Designing a helical binder for RsfS

The site on the ribosomal silencing factor RsfS from Alphaproteobacteria mixes exposed aromatic and aliphatic side chains with acidic residues and open loop backbone. A binder has to cover the greasy patches while leaving the neighbouring polar groups with partners or access to water. All structures here are computer models, and the effects on binding are predicted from them rather than measured.

Target sequence: MIPPSSTLADRVYAFLDENKALDIVKIDLEGKSAFADAMIVANGTSGRFVKNLADKLKEFFHKNGYTDIHIEGTTTCDWVLVDGHDVIVHLFRPEIRELYNLEKMWSADFKHVSEA

Starting binder sequence: GEEEEEELRERVLELLQVIYLELEYVLKTFKAKVSHDDDDDDDDAAEAIRKFRRKLISEMHQKMKAIFQIFRALQ

A model of the two together, with the target as the first chain:
Amino acid sequence: MIPPSSTLADRVYAFLDENKALDIVKIDLEGKSAFADAMIVANGTSGRFVKNLADKLKEFFHKNGYTDIHIEGTTTCDWVLVDGHDVIVHLFRPEIRELYNLEKMWSADFKHVSEA
Amino acid sequence: GEEEEEELRERVLELLQVIYLELEYVLKTFKAKVSHDDDDDDDDAAEAIRKFRRKLISEMHQKMKAIFQIFRALQ
């Protein structure tokens, strides 16, 4: 019933979904990036929503035993980064996400794998 | 035209990739250097790596946002 071992990234994905984040994308970076094992990109409906979601996510990390969680970009909340150590989460307002489709930049791991 | 706008978007994406790859290379180099200088303070090395990584993530975020703002100004 319960997956044998949910990754932190899987739990973060589920948390974002439960809290009404939109267009959630998970990018597996394990063994491929020096920064994190996974990157998750999602939208909130407004800057206030994004700020609140980032704060809830920090609490979620704490409840899962992760401390020293850092949030950046909360001045404007156009693009907020939550550094959860093994998982980095990017939260956007919708109009910002559409402008440069950030997940394409990190999809190089998928293209690199398919070329190998 | 639409072709010029799409080419500019692709150039922006390439620049963002360059920033990511440069900062990732810097982090990998730092990790390797700290591991080679290992004495008996593995916890100190791990802490140094965590702090440096956090700094590089912040720099990446700031630089990418700045590039995007320039791209917007050129539209």

The binder is a 75-residue minibinder with two helices at the interface. Helix 1 runs past the target's S33–F35 loop and its helical M105 and W106, while helix 2 crosses the strands bearing target E72, W79, L81 and D83. All edits are to the binder, and each mutant is built on and compared with the baseline, the best design so far.

The first mutant combines L16M and H61Y, and its predicted affinity is higher. In helix 1, methionine lies against target M105 as leucine did. In helix 2, tyrosine keeps histidine's contacts with target E72, W79 and L81, including a hydrogen bond to the W79 backbone, and also reaches G73. The larger ring may cover this surface better, though neither edit is tested alone. Both enter the baseline.

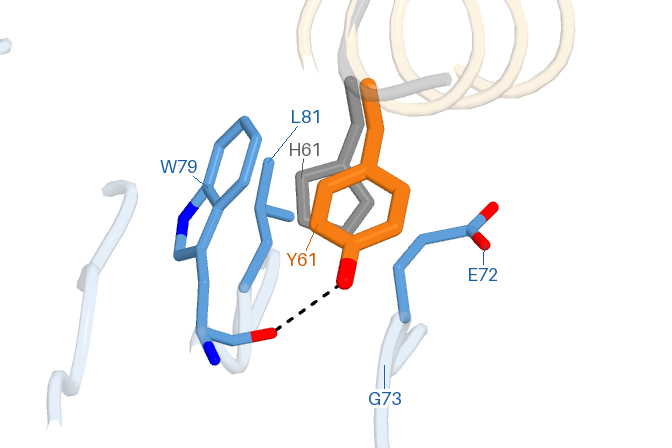
H61Y beside target E72, G73, W79 and L81, with the old side chain in gray, the new one in orange and target residues in blue. In every panel, a dashed line is a polar contact in that particular model; the text follows the consensus of the predictions, so the two can differ.

With E10Q and M64I, predicted affinity is about the same. Binder position 10 has no steady contact either way. Isoleucine at 64 stays on target W79 and trades M105 for Y100, apparently one hydrophobic contact standing in for another. The baseline stays.

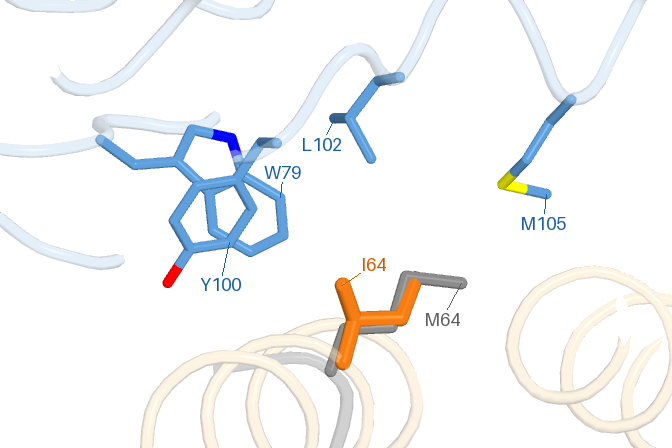
M64I among target W79, Y100, L102 and M105.

Q17K with L21D is expected to make little difference and is not kept. Lysine retains glutamine's contacts with target M105 and F110 and exchanges V113 for H112. Aspartate gives up leucine's packing on target F110 and V113 and only grazes H112, which suggests that packing is dispensable.

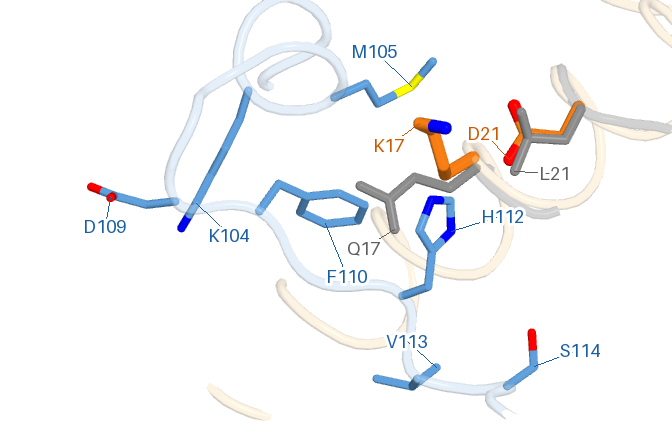
Q17K and L21D near target M105, F110, H112 and V113.

Pairing E24Q with S58Y leaves predicted affinity essentially level, so the baseline holds. Glutamine packs against less of the target loop than glutamate, but preserves the hydrogen bond to the A34 backbone and adds one to S33. In helix 2, tyrosine rests against target E72, where serine made a hydrogen bond.

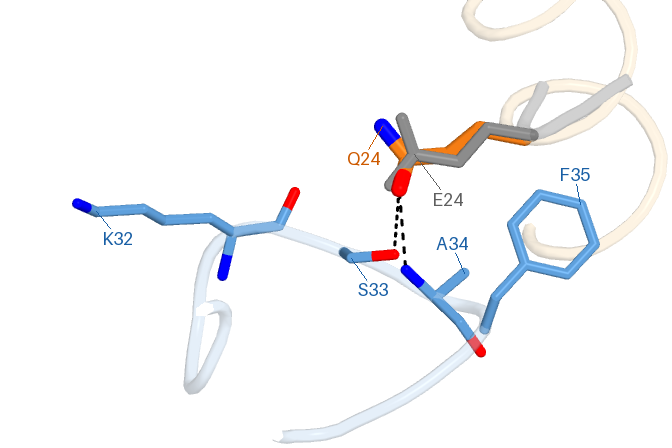
E24Q at the target loop of K32, S33, A34 and F35.

R9Q and D40E together are expected neither to help nor to hurt, and are set aside. Binder R9 only brushes target E98 and L99, and glutamine only brushes L99. Position 40, in a binder loop, has no lasting target contact with either acid.

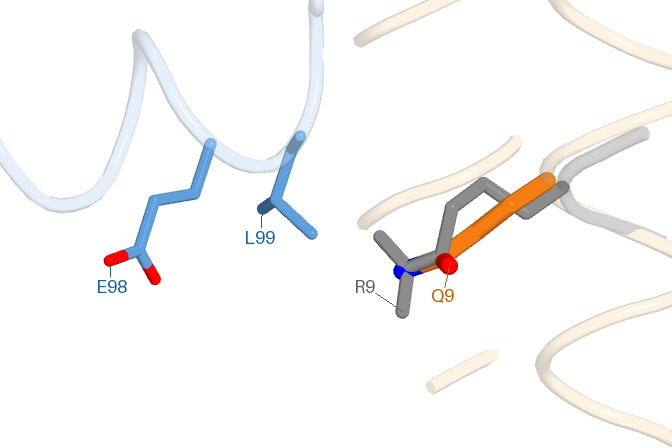
R9Q near target E98 and L99.

Predicted affinity also holds steady for L27F with Q62N, which is not adopted. Phenylalanine sits on target A34 and F35 just as leucine does, so there seems to be room for a ring. The shorter asparagine loses glutamine's hydrogen bond to target E72, and binder K31 loses its bond to the A34 backbone, at no evident net cost.

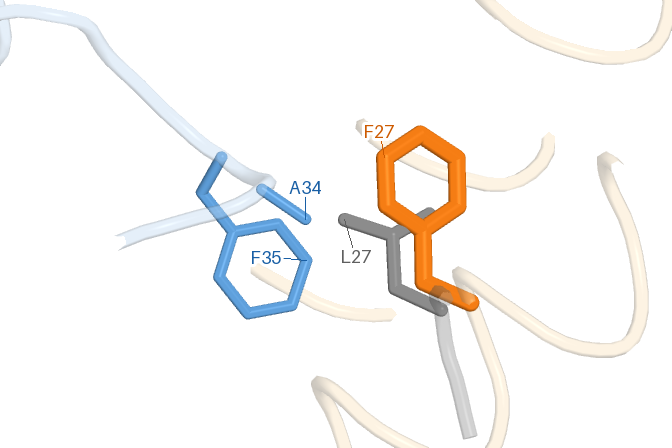
L27F against target A34 and F35.

The mutant carrying M16F and F68E has much the same predicted affinity, and the baseline remains. Phenylalanine at 16 contacts target Y100 instead of M105. Glutamate at 68 still lies on target L99 and Y100, perhaps through its methylene groups, so an aromatic ring appears unnecessary there.

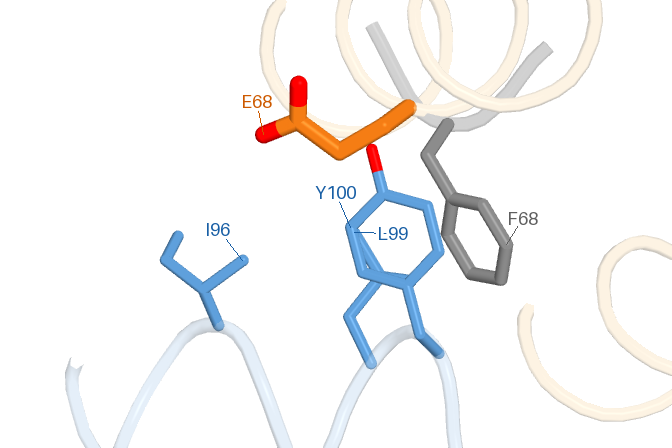
F68E beside target I96, L99 and Y100.

E24G plus Y61R is expected to hurt and is dropped. Glycine hardly touches the target loop, forfeits the hydrogen bond to the A34 backbone and is a poor helix former. Arginine stays on target W79 and L81 and forms a salt bridge with E72, but loses G73. Either edit could be responsible, and the new charge pair does not make up the difference.

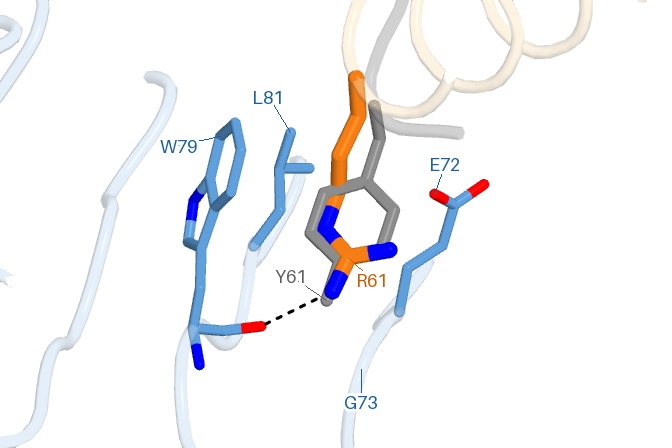
Y61R with target E72, G73, W79 and L81.

For E24I with K31L, predicted affinity is lower, so neither is kept. Isoleucine touches only target F35, and leucine barely reaches A34. Both replace side chains that hydrogen-bonded to the A34 backbone, which nonpolar groups cannot do. Since the K31 bond disappeared harmlessly in the L27F, Q62N mutant, position 24 or the combined loss is the likelier cause.

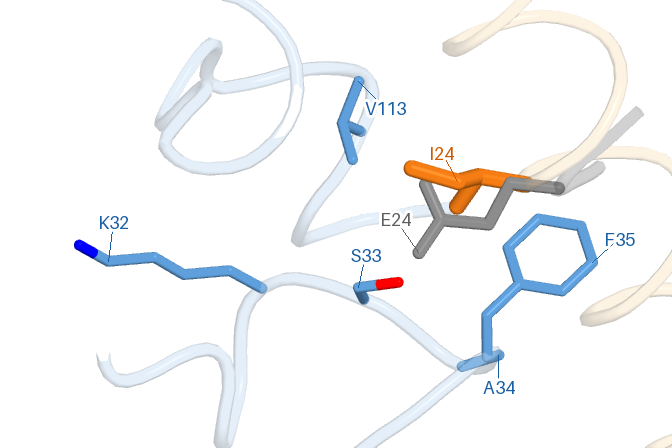
E24I near target S33, A34 and F35.

Combining E24H and Q62E produces no clear change in predicted affinity, and the baseline stands. Histidine lies against target S33 and A34 and maintains the bond to the A34 backbone. Glutamate at 62 replaces a hydrogen bond to target E72 with a nearby like charge, seemingly tolerated. At position 24, the mutants that hold level keep the backbone bond and those that fall lack it, although each carries a second edit.

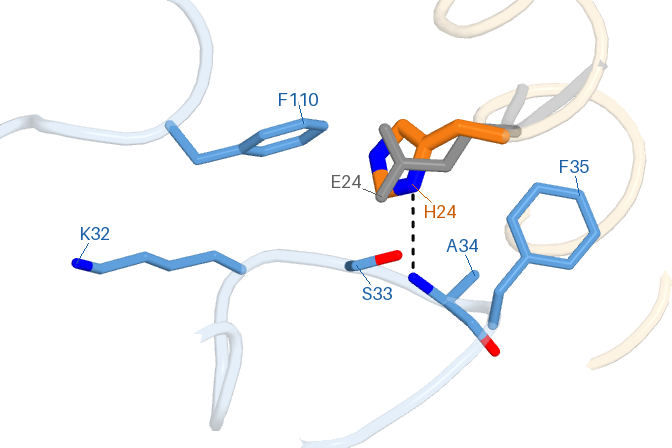
E24H alongside target S33, A34 and F35.

L13A with Y61Q lowers predicted affinity and is discarded. Alanine loses leucine's contact with target K104. Glutamine still bonds to the target W79 backbone and touches W79 and L81, but no longer covers E72 or G73. Together with the arginine mutant, this suggests that tyrosine's broad ring matters at 61, though L13A may contribute.

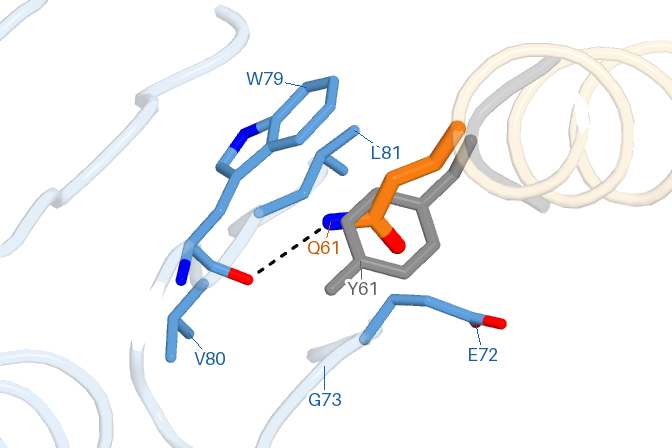
Y61Q facing target E72, G73, W79 and L81.

I57E and K65H are jointly expected to hurt, and are left out. Isoleucine at 57 packs on target F35 and L81, and glutamate puts a carboxylate into that greasy spot, close to the like-charged D83. Histidine at 65 stays on target W79 and gains hydrogen bonds to T76 and D78. Poor solvation and repulsion at 57 are therefore the more plausible explanation.

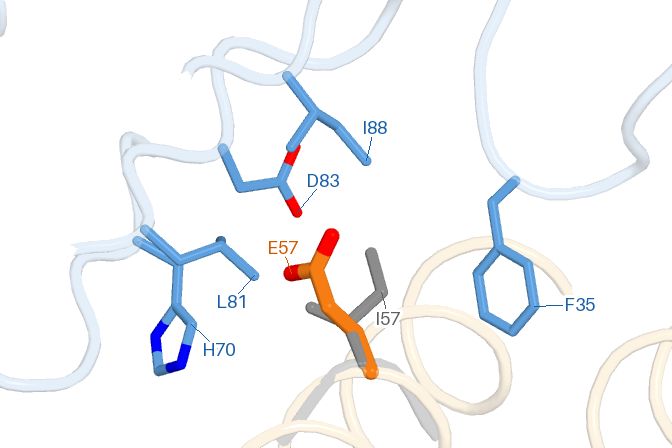
I57E among target F35, L81, D83 and I88.

Y20L with F68M gives higher predicted affinity. Leucine keeps tyrosine's packing on target M105 and W106 but gives up F35, F110 and a hydrogen bond to S33. Meanwhile, binder L23 picks up F35 and binder E24 bonds to S33. Methionine at 68 covers target L99 and Y100 as phenylalanine did. Helix 1 may settle better around the smaller residue, but the contacts do not clearly explain the gain. Both edits join the baseline.

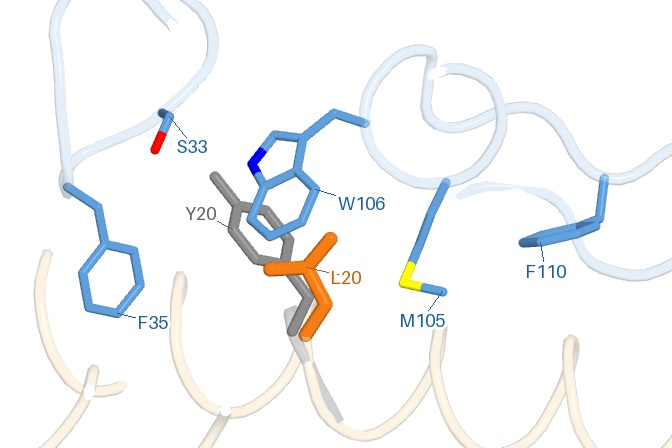
Y20L with target S33, F35, M105, W106 and F110.

Against this baseline, E10D with S58K is expected to be neutral and is not retained. Binder position 10 remains off the interface. Lysine at 58 lies against target E72 in place of serine's hydrogen bond, and forms no salt bridge despite the opposite charges.

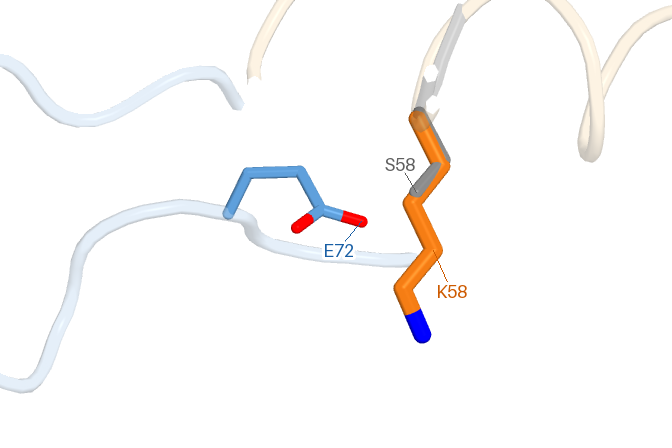
S58K next to target E72.

When E10D is paired with T29A, predicted affinity again barely moves. Neither helix 1 position has a steady target contact before or after, which fits the lack of effect. The baseline is unchanged.

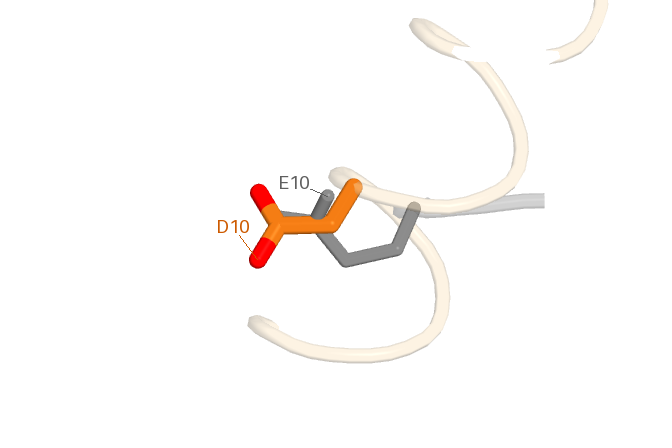
E10D, with no target residue close enough to be drawn.

With I57K and K65M, predicted affinity is far lower, and both are rejected. Lysine at 57 hydrogen-bonds to the backbone of target F35 and H85 and pairs with D83, but leaves L81, and binder R53 loses its own salt bridge to D83. Methionine at 65 packs on target E72 and W79, giving up the hydrogen bond to T76 and salt bridge to D78 that K65 makes in this baseline. Either charge at 57 thus accompanies a decline, pointing to a need for a nonpolar residue, although position 65 changes both times.

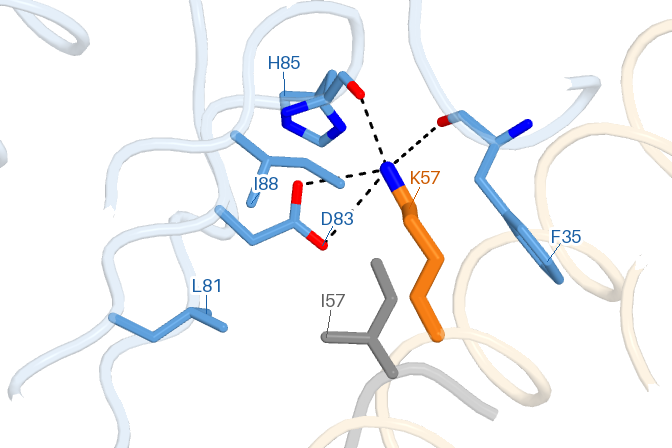
I57K among target F35, L81, D83, H85 and I88.

The best design overall carries L16M, Y20L, H61Y and F68M. It has a confidently modelled interface and higher predicted affinity than the start.

Final binder sequence: GEEEEEELRERVLELMQVILLELEYVLKTFKAKVSHDDDDDDDDAAEAIRKFRRKLISEMYQKMKAIMQIFRALQ

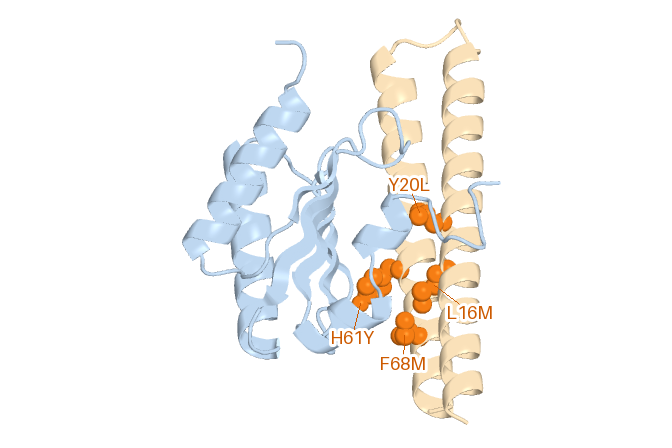
The final complex, with the target in pale blue, the binder in pale orange and side chains that differ from the start as orange spheres.

Bearing in mind that the edits come in pairs, the predictions favor a hydrophobic centre with polar partners around it. On helix 2, that means a nonpolar residue at 57 against target F35 and L81, and tyrosine at 61 across E72, G73, W79 and L81. Binder M16, L20, M64 and M68 cover the patch formed by target W79, L99, Y100, M105 and W106, while L23 and L27 lie on F35. Position 24 appears to need a side chain that can hydrogen-bond to the target's A34 backbone, and the best model pairs binder R53 with target D83 and binder K65 with target D78. Binder positions 9, 10, 17, 21, 29, 40, 58 and 62 accept the changes tried. The predictions argue against a charge at 57, arginine or glutamine at 61, and glycine or isoleucine at 24, and a new salt bridge seems a poor trade for lost packing.